Side-chain changes in a nanobody against a Complex 1 LYR domain protein

The target, a Complex 1 LYR protein domain-containing protein from saccharomyceta, presents a mixed surface on its helices and terminal loop. Charged and apolar side chains lie close together, so a binder must cover hydrophobic groups without stranding the charges beside them. All structures and binding effects described here come from computation, not measurement.

Target sequence: MARLSGLQREVLKLYRQCVRTVKTKPPSAQEHWRKFIRGEFKRYQHLTKKDFGAIEHLIRVGHRRFEMLSDPQIKDING

Starting nanobody (VHH): EVQLVESGGGVVQPGGSLRLSCVASRILPSNSIMAWYRQTPGNQRDWLATIISESLLLYADSVKGRFTVSRDNAKNTVYLQMNSLRPEDTALYYCRDFDYGYWGQGTLVTVSS

In silico complex, binder last:
């Protein structure tokens, strides 16, 4: 069964959606957003093959956090 | 299920300060992304501030320097400290959880002389 590979594919799809959406941000903010995105997805790499439940949770959380990135009112992520 | 409850709203004069609180009914993960919004009648909700971590705080230009978002994980509470309030800050203030998608019920802030 390829359920783990399906979940991994969904994570990658979400990552690509996030990277594409960065192009809608002001140029001065784009690298700040890329750094944030890489950090978010790097954090979850340690959970992949051993934890189906955690991967499914990460995907749900990731879609919600993508809503933040997609909000045109939130222009920069430089804390 | 998580419920978010805002409090601390009220009537204040221009230049005044208020601290809003948002308490979650269950302990949220320490890395939860939480945000504050506000809404005036007939308008969509405006984003104000987001707390991602203790060191990553985001603010709308309209409130930067006047509002501070913070979190006390031990109390399961997110705060919005509002200083130098102006009449245009009058609104219903909401907190939002980005991890689970919950909204609070809102707390009313009125800034008037």
């Amino acid at each position: 069964m390829a359920r783990l590979s399906g979940l991994q594919r969904e994570v990658l799809k979400l990552y690509r959606q996030c990277v594409r959406t960065v192009k809608t941000k002001p140029p001065s903010a784009q690298e700040h957003w890329r750094k944030f995105i890489r950090g978010e997805f790097k954090r979850y790499q340690h959970l992949t093959k051993k934890d189906f439940g955690a991967i499914e949770h990460l995907i749900r959380v990731g879609h919600r956090r993508f809503e933040m990135l997609s909000d045109p009112q939130i222009k920069d992520i430089n804390g | 299920e998580v419920q978010l409850v805002e409090s601390g709203g009220g009537v204040v004069q221009p230049g005044g300060s208020l601290r809003l609180s948002c308490v979650a009914s269950r302990i949220l993960p320490s890395n939860s992304i939480m945000a504050w919004y506000r809404q005036t009648p007939g308008n969509q909700r405006d984003w104000l501030a987001t707390i991602i971590s203790e060191s990553l705080l985001l603010y709308a230009d309209s409130v930067k320097g006047r509002f501070t978002v913070s979190r006390d994980n031990a109390k399961n509470t997110v705060y919005l400290q509002m200083n130098s309030l102006r009449p245009e800050d009058t609104a219903l203030y909401y907190c939002r959880d980005f991890d689970y998608g919950y909204w609070g019920q809102g707390t009313l802030v009125t800034v008037s002389s």

Residues are numbered sequentially along each chain, not by an antibody scheme. Each mutant is made from, and compared with, the best design so far, called the working design.

(1) As for I33R with R96Q, the binder ends up with weaker predicted binding. In the starting design, CDR1 Ile33 rests against target Arg65 and Met68, and CDR3 Arg96 forms a salt bridge with target Glu67. The mutant cannot be placed reliably. Repulsion from Arg65 and loss of the bridge are both plausible causes.

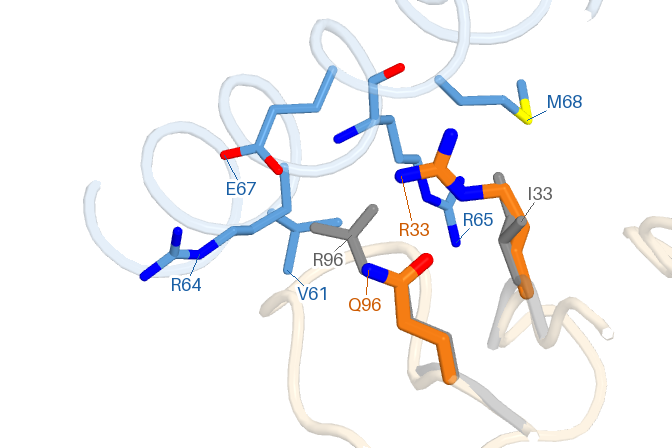
I33R and R96Q, laid onto the earlier pose near target Arg65, Glu67 and Met68, with old side chains gray, new ones orange and target residues blue. The close-ups each come from a single predicted structure, whose polar contacts are dashed; some don't hold up in repeat predictions, and the text doesn't count them.

(2) Of the working design and the T50R mutant, the better predicted binder is the working design. CDR2 Thr50 only grazes target Met68 and Ile74, and with arginine no dependable pose emerges. A long, charged side chain probably fits poorly against these apolar neighbours.

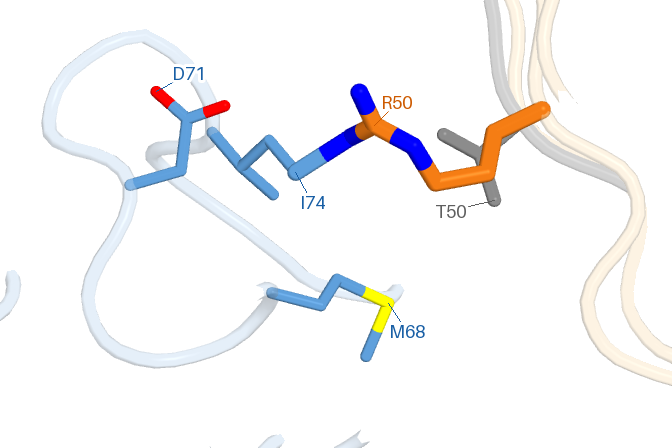
T50R beside target Met68, Asp71 and Ile74.

(3) If the binder takes on N31D and D99N, its engagement is predicted to be enhanced. CDR1 Asp31 keeps the backbone hydrogen bond to target Arg65 and adds salt bridges with target Arg43 and Arg65. In CDR3, Asn99 trades its predecessor's salt bridge to Arg65 for a hydrogen bond. The relocated carboxylate may serve this basic patch better, although neither change is isolated. Both are carried forward.

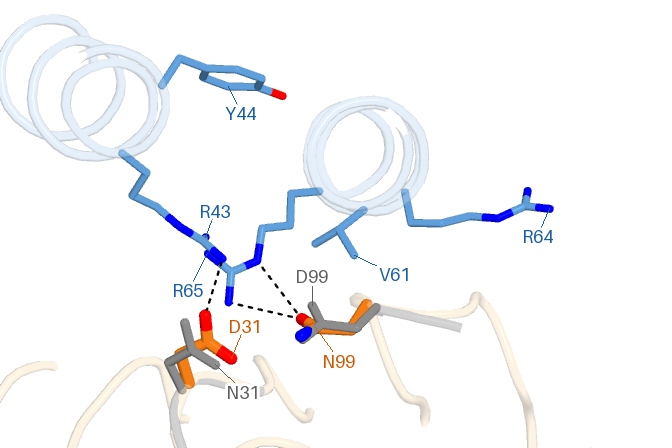
N31D and D99N near target Arg43, Arg64 and Arg65.

(4) With L56P and N99L in place, the binder is predicted to fall far short of the working design. CDR2 Leu56 lies against target Ile77, and Asn99 hydrogen-bonds to target Arg65. The mutant has no trustworthy pose. Proline may distort CDR2, while a leucine side chain cannot make the hydrogen bond.

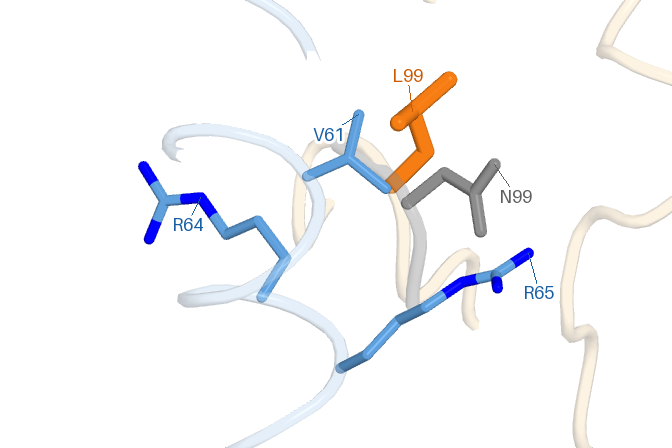
N99L, laid onto the earlier pose near target Val61, Arg64 and Arg65.

(5) As for Y100L, modelled binding ends up weaker. CDR3 Tyr100 leans on target His57, whereas leucine finds no lasting contact, and the hydrogen bond from binder Asn99 to target Arg65 also disappears. In this background, the ring may help hold the neighbouring residue in position.

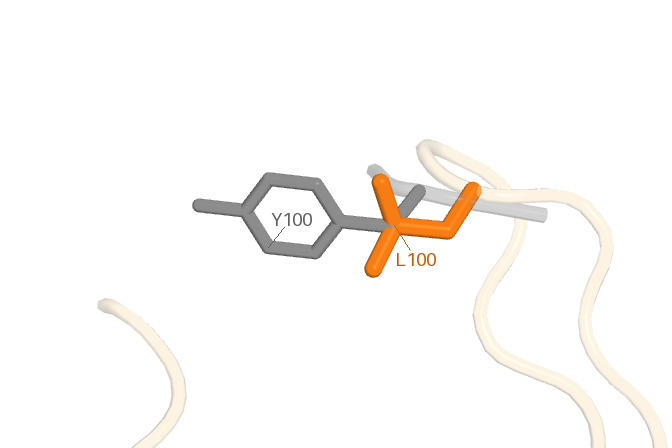
Y100L, with the old binder laid onto the new pose and no target residue close enough to draw.

(6) Between the working design and the L56R mutant, the prediction favors the mutant. Leu56 offers target Ile77 only apolar contact, while arginine hydrogen-bonds to that residue's backbone. Binder Ile52 loses contact with target Phe36. A long side chain with a polar tip appears to suit this loop, and Arg56 is kept.

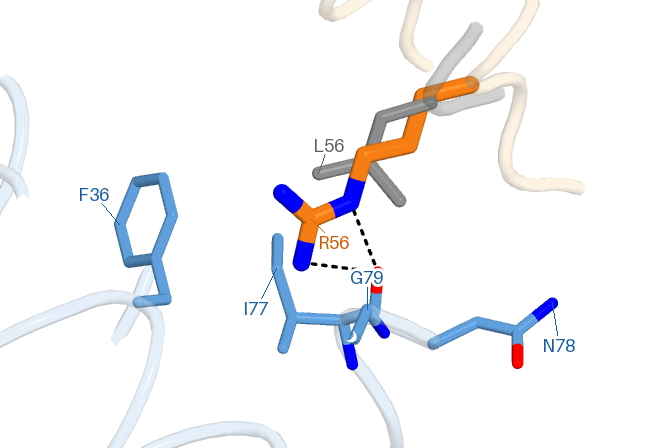
L56R beside target Phe36, Ile77 and Asn78.

(7) If the binder takes on F98I and N99D, its engagement will likely be enhanced. CDR3 Ile98 covers target Met68, as phenylalanine does. Asp99 stays against target Val61, restores the Arg65 salt bridge and adds a backbone hydrogen bond to target Arg64.

The wider interface shifts too. Binder Thr50 now meets target Met68, Arg56 meets target Phe36, and Tyr100 hydrogen-bonds to target His57. Binder Ile33 leaves Met68, and framework Tyr37 and Arg45 lose their hydrogen bonds to target Asp71 and Gln73. The gain may reflect this resettling as much as either side chain. Both changes are retained.

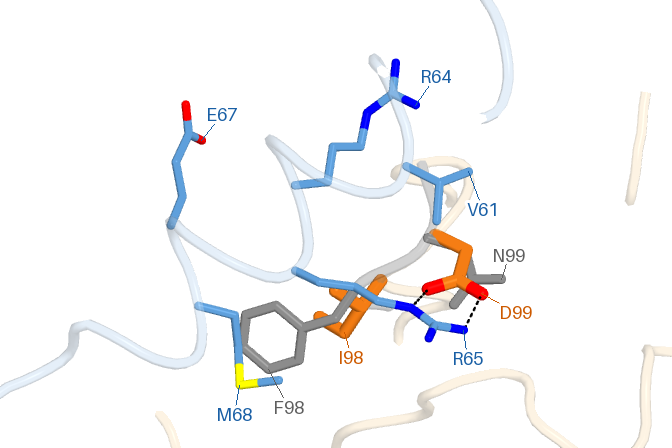
F98I and N99D near target Val61, Arg64, Arg65 and Met68.

(8) With R56T and I98F in place, the binder substantially underperforms the working design in the prediction. Arg56 now spans target Phe36 and Ile77 and hydrogen-bonds to target Asn78, while Ile98 covers target Met68. No reliable pose results. Threonine may lack the necessary reach, and phenylalanine, although accommodated earlier, may not suit the shifted interface.

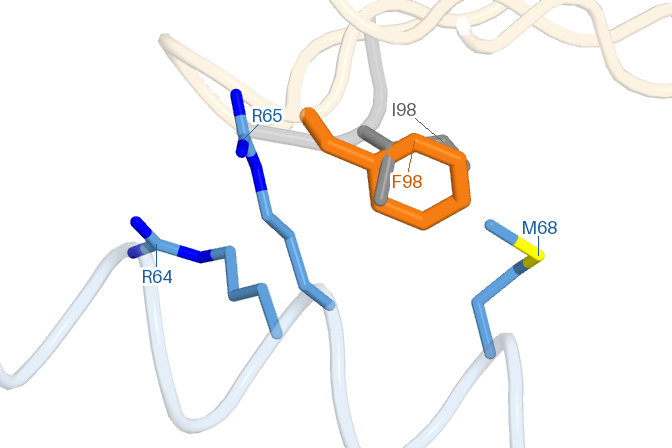
I98F, laid onto the earlier pose near target Arg64, Arg65 and Met68.

(9) As for R56K with D99Y, the binder ends up with far weaker predicted binding and an unresolved pose. Lysine preserves the length and charge that Arg56 presents near target Phe36. Tyrosine is the more drastic replacement, removing the salt bridge to target Arg65 and putting a bulky ring where Asp99 meets target Val61.

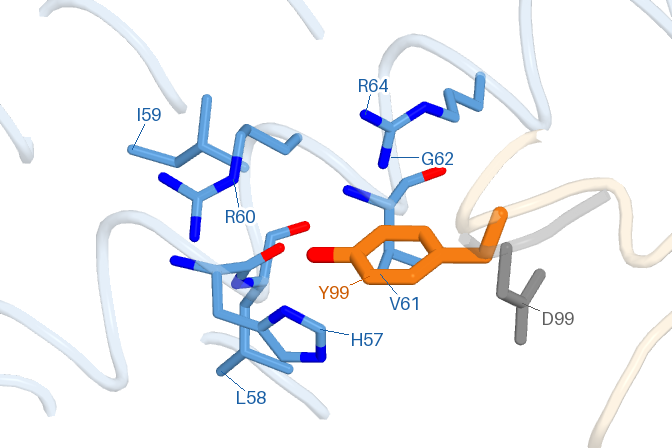
D99Y, laid onto the earlier pose near target His57, Val61 and Arg64.

(10) Of the working design and the mutant carrying L58V and D99Y, the better predicted binder by a wide margin is the working design. CDR2 Leu58 lies across target Ile74 and Ile77, which valine may be too short to cover. Again no pose is dependable, and the recurrence of Tyr99 casts suspicion on replacing the aspartate.

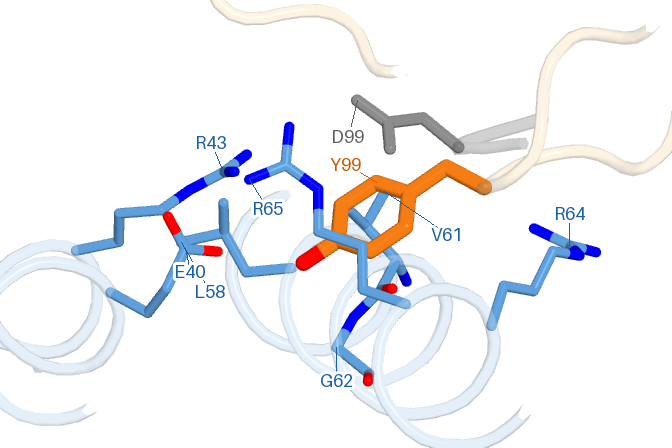
D99Y, laid onto the earlier pose near target Arg43, Val61, Arg64 and Arg65.

(11) If the binder takes on L57P and D99E, its engagement will likely be severely impaired. CDR2 Leu57 only brushes target Gly79, but proline could disturb the binder's backbone. Glutamate keeps the charge of Asp99, yet may overshoot its fit against target Val61 and Arg65. The mutant's placement is uncertain, and either change could be responsible.

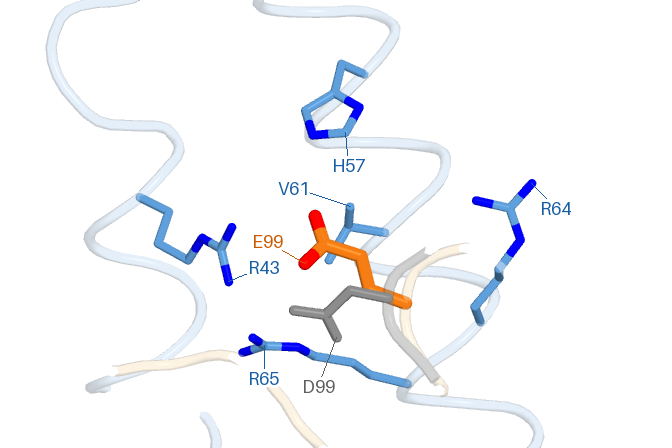
D99E, laid onto the earlier pose near target Val61, Arg64 and Arg65.

(12) With R56S and I98D in place, the binder is expected to perform far below the working design. No credible pose is found. Serine probably cannot span target Phe36 and Ile77 as Arg56 does, and aspartate brings charge to the spot where Ile98 covers apolar target Met68.

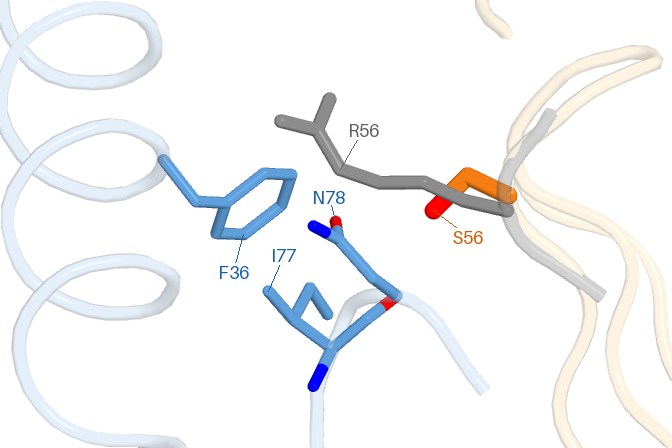
R56S, laid onto the earlier pose near target Phe36, Ile77 and Asn78.

(13) As for R56K alone, predicted binding ends up about as good as before. Lysine keeps the contact with target Phe36 but gives up those with Ile77 and Asn78, which therefore seem dispensable at this position. This also points to D99Y as the main liability in mutant 9. The working design keeps Arg56.

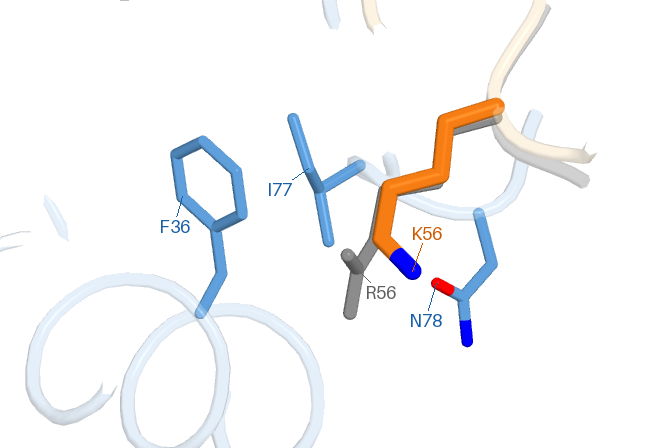
R56K beside target Phe36, Ile77 and Asn78.

(14) Between the working design and the mutant with L57F and L58N, the prediction strongly favors the working design. The mutant has no settled pose. Binder Leu57 hardly reaches target Gly79, so the likelier cost is replacing binder Leu58 with a polar amide against target Ile74 and Ile77, though the changes are not separated.

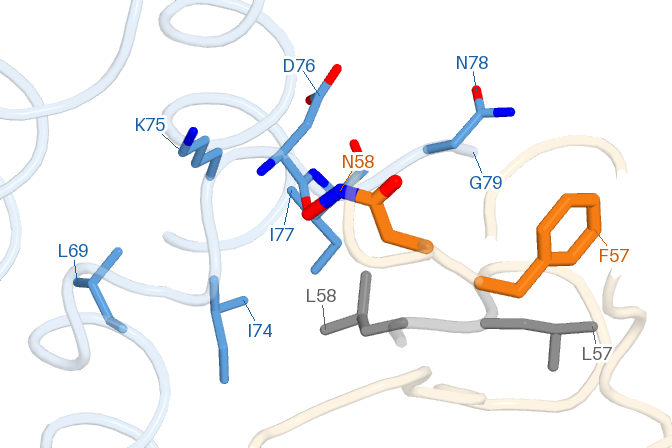
L57F and L58N near target Ile74, Ile77 and Gly79.

(15) If the binder takes on D31W and I98L, its engagement is predicted to be greatly impaired. Trp31 loses the backbone hydrogen bond to target Arg65 and merely grazes target Arg43. Leu98 still covers target Met68, and its backbone now hydrogen-bonds to Arg65.

Binder Thr50, Arg56 and Asp99 lose their packing on target Met68, Phe36 and Val61, respectively. Binder Tyr100 gains a backbone hydrogen bond to target Arg64, and binder Arg96 pairs with target Glu67 but approaches the like charge of Arg64. The lost packing and this repulsion probably outweigh the new polar contacts.

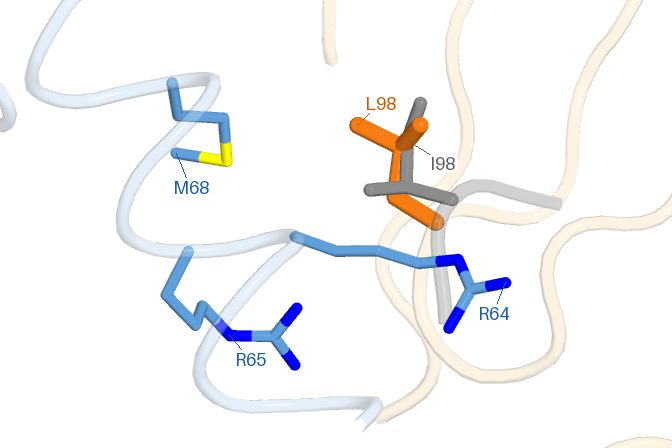
I98L beside target Arg64, Arg65 and Met68.

(16) With I33V and Y100L in place, the binder is predicted to outperform the working design. Val33 stays against target Arg65. Leu100 gives up the tyrosine's hydrogen bond and packing with target His57, only skimming it and Arg64. Binder Ile98 gains contact with Arg64 and Arg65, while Ile52 loses its packing on target Ile77.

The smaller side chains may let CDR3 settle closer. Y100L alone is unfavorable in mutant 5, so its effect seems to depend on context, perhaps on Val33 or on Asp99 now holding Arg65. Both changes are carried forward.

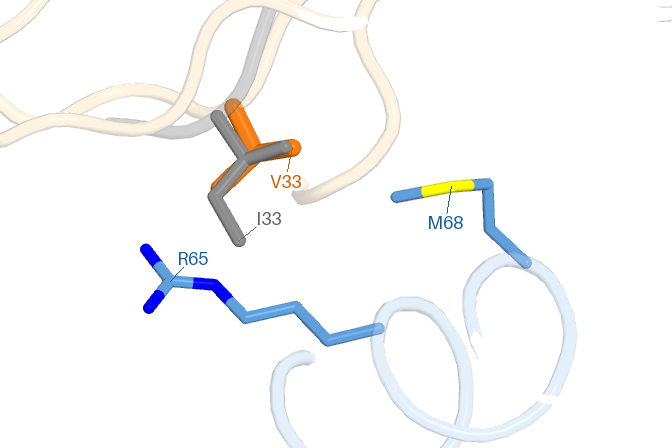
I33V beside target Arg65 and Met68.

(17) As for S32H with I52W, the binder ends up with much the same predicted binding. CDR1 Ser32 has no persistent contact, and histidine just reaches target Arg65. CDR2 Ile52 grazes target Leu69 and Ile77, whereas tryptophan lies against Phe36, Arg65, Met68 and Leu69. The contacts do not explain why this added coverage brings no gain. Neither change is kept.

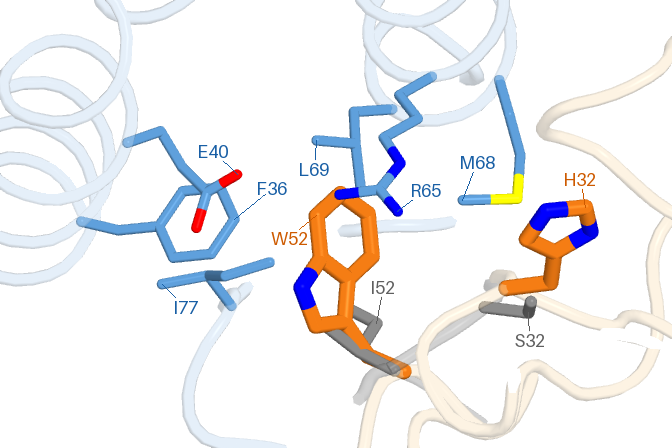
S32H and I52W near target Phe36, Arg65, Met68 and Leu69.

(18) Of the working design and the S55G mutant, neither is the better predicted binder. CDR2 position 55 makes no sustained target contact as serine or glycine, which probably explains the indifference. Ser55 stays.

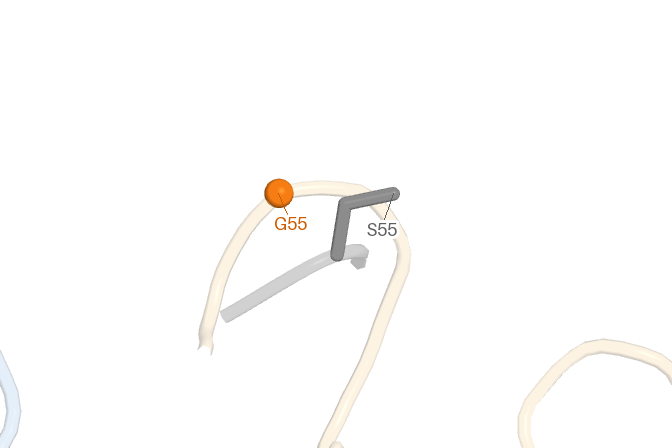
S55G, with no target residue close enough to draw.

(19) If the binder takes on S32H and S55G, its engagement will likely be preserved. His32 again only brushes target Arg65, and Gly55 remains clear of the target. Both positions appear peripheral, and the working design is unchanged.

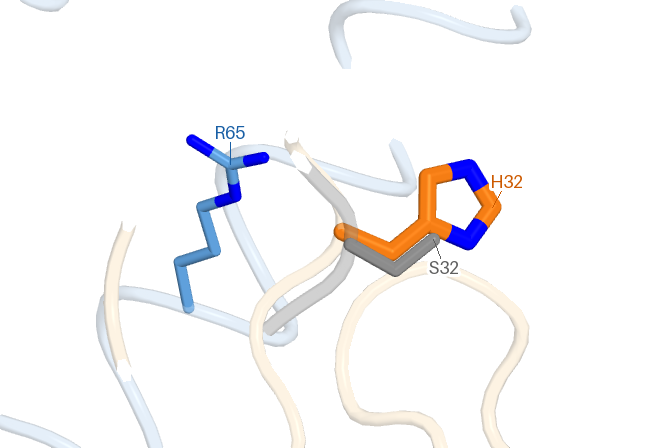
S32H beside target Arg65.

The best design overall is mutant 16, which carries N31D, I33V, L56R, F98I and Y100L, with position 99 returned to aspartate. It is confidently modelled and is predicted to bind far better than the start.

Final sequence: EVQLVESGGGVVQPGGSLRLSCVASRILPSDSVMAWYRQTPGNQRDWLATIISESRLLYADSVKGRFTVSRDNAKNTVYLQMNSLRPEDTALYYCRDIDLGYWGQGTLVTVSS

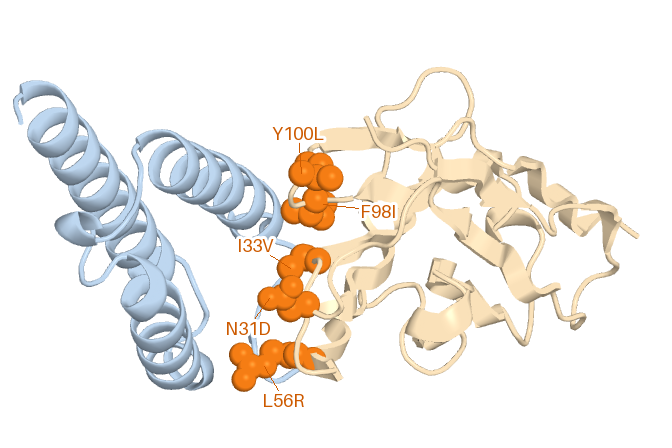
The whole final complex, with the target pale blue, the binder pale orange and side chains that differ from the start as orange spheres.

The predictions favor a binder organized around target Arg65 and Met68. Arg65 receives a salt bridge from binder Asp99, a backbone hydrogen bond from Asp31 and apolar cover from Val33 and Ile98. Compact, uncharged side chains, Thr50 and Ile98, suit Met68. Toward the target's terminal loop, the favored residues are a long basic one at binder position 56, reaching target Phe36, and a leucine at 58 against target Ile77. The framework contributes Trp47 against target Gln73 and Ile74, and Asp61 paired with target Lys75.

The predictions disfavor arginine at binder position 50. With less certainty, because these changes come in pairs, they also argue against arginine at 33, tryptophan at 31, short polar residues at 56 or 58, proline at 56 or 57, charge at 98 and anything larger than aspartate or asparagine at 99. Positions 32, 52 and 55 tolerate the changes tried without predicted benefit, and the preference at 100 depends on the surrounding design.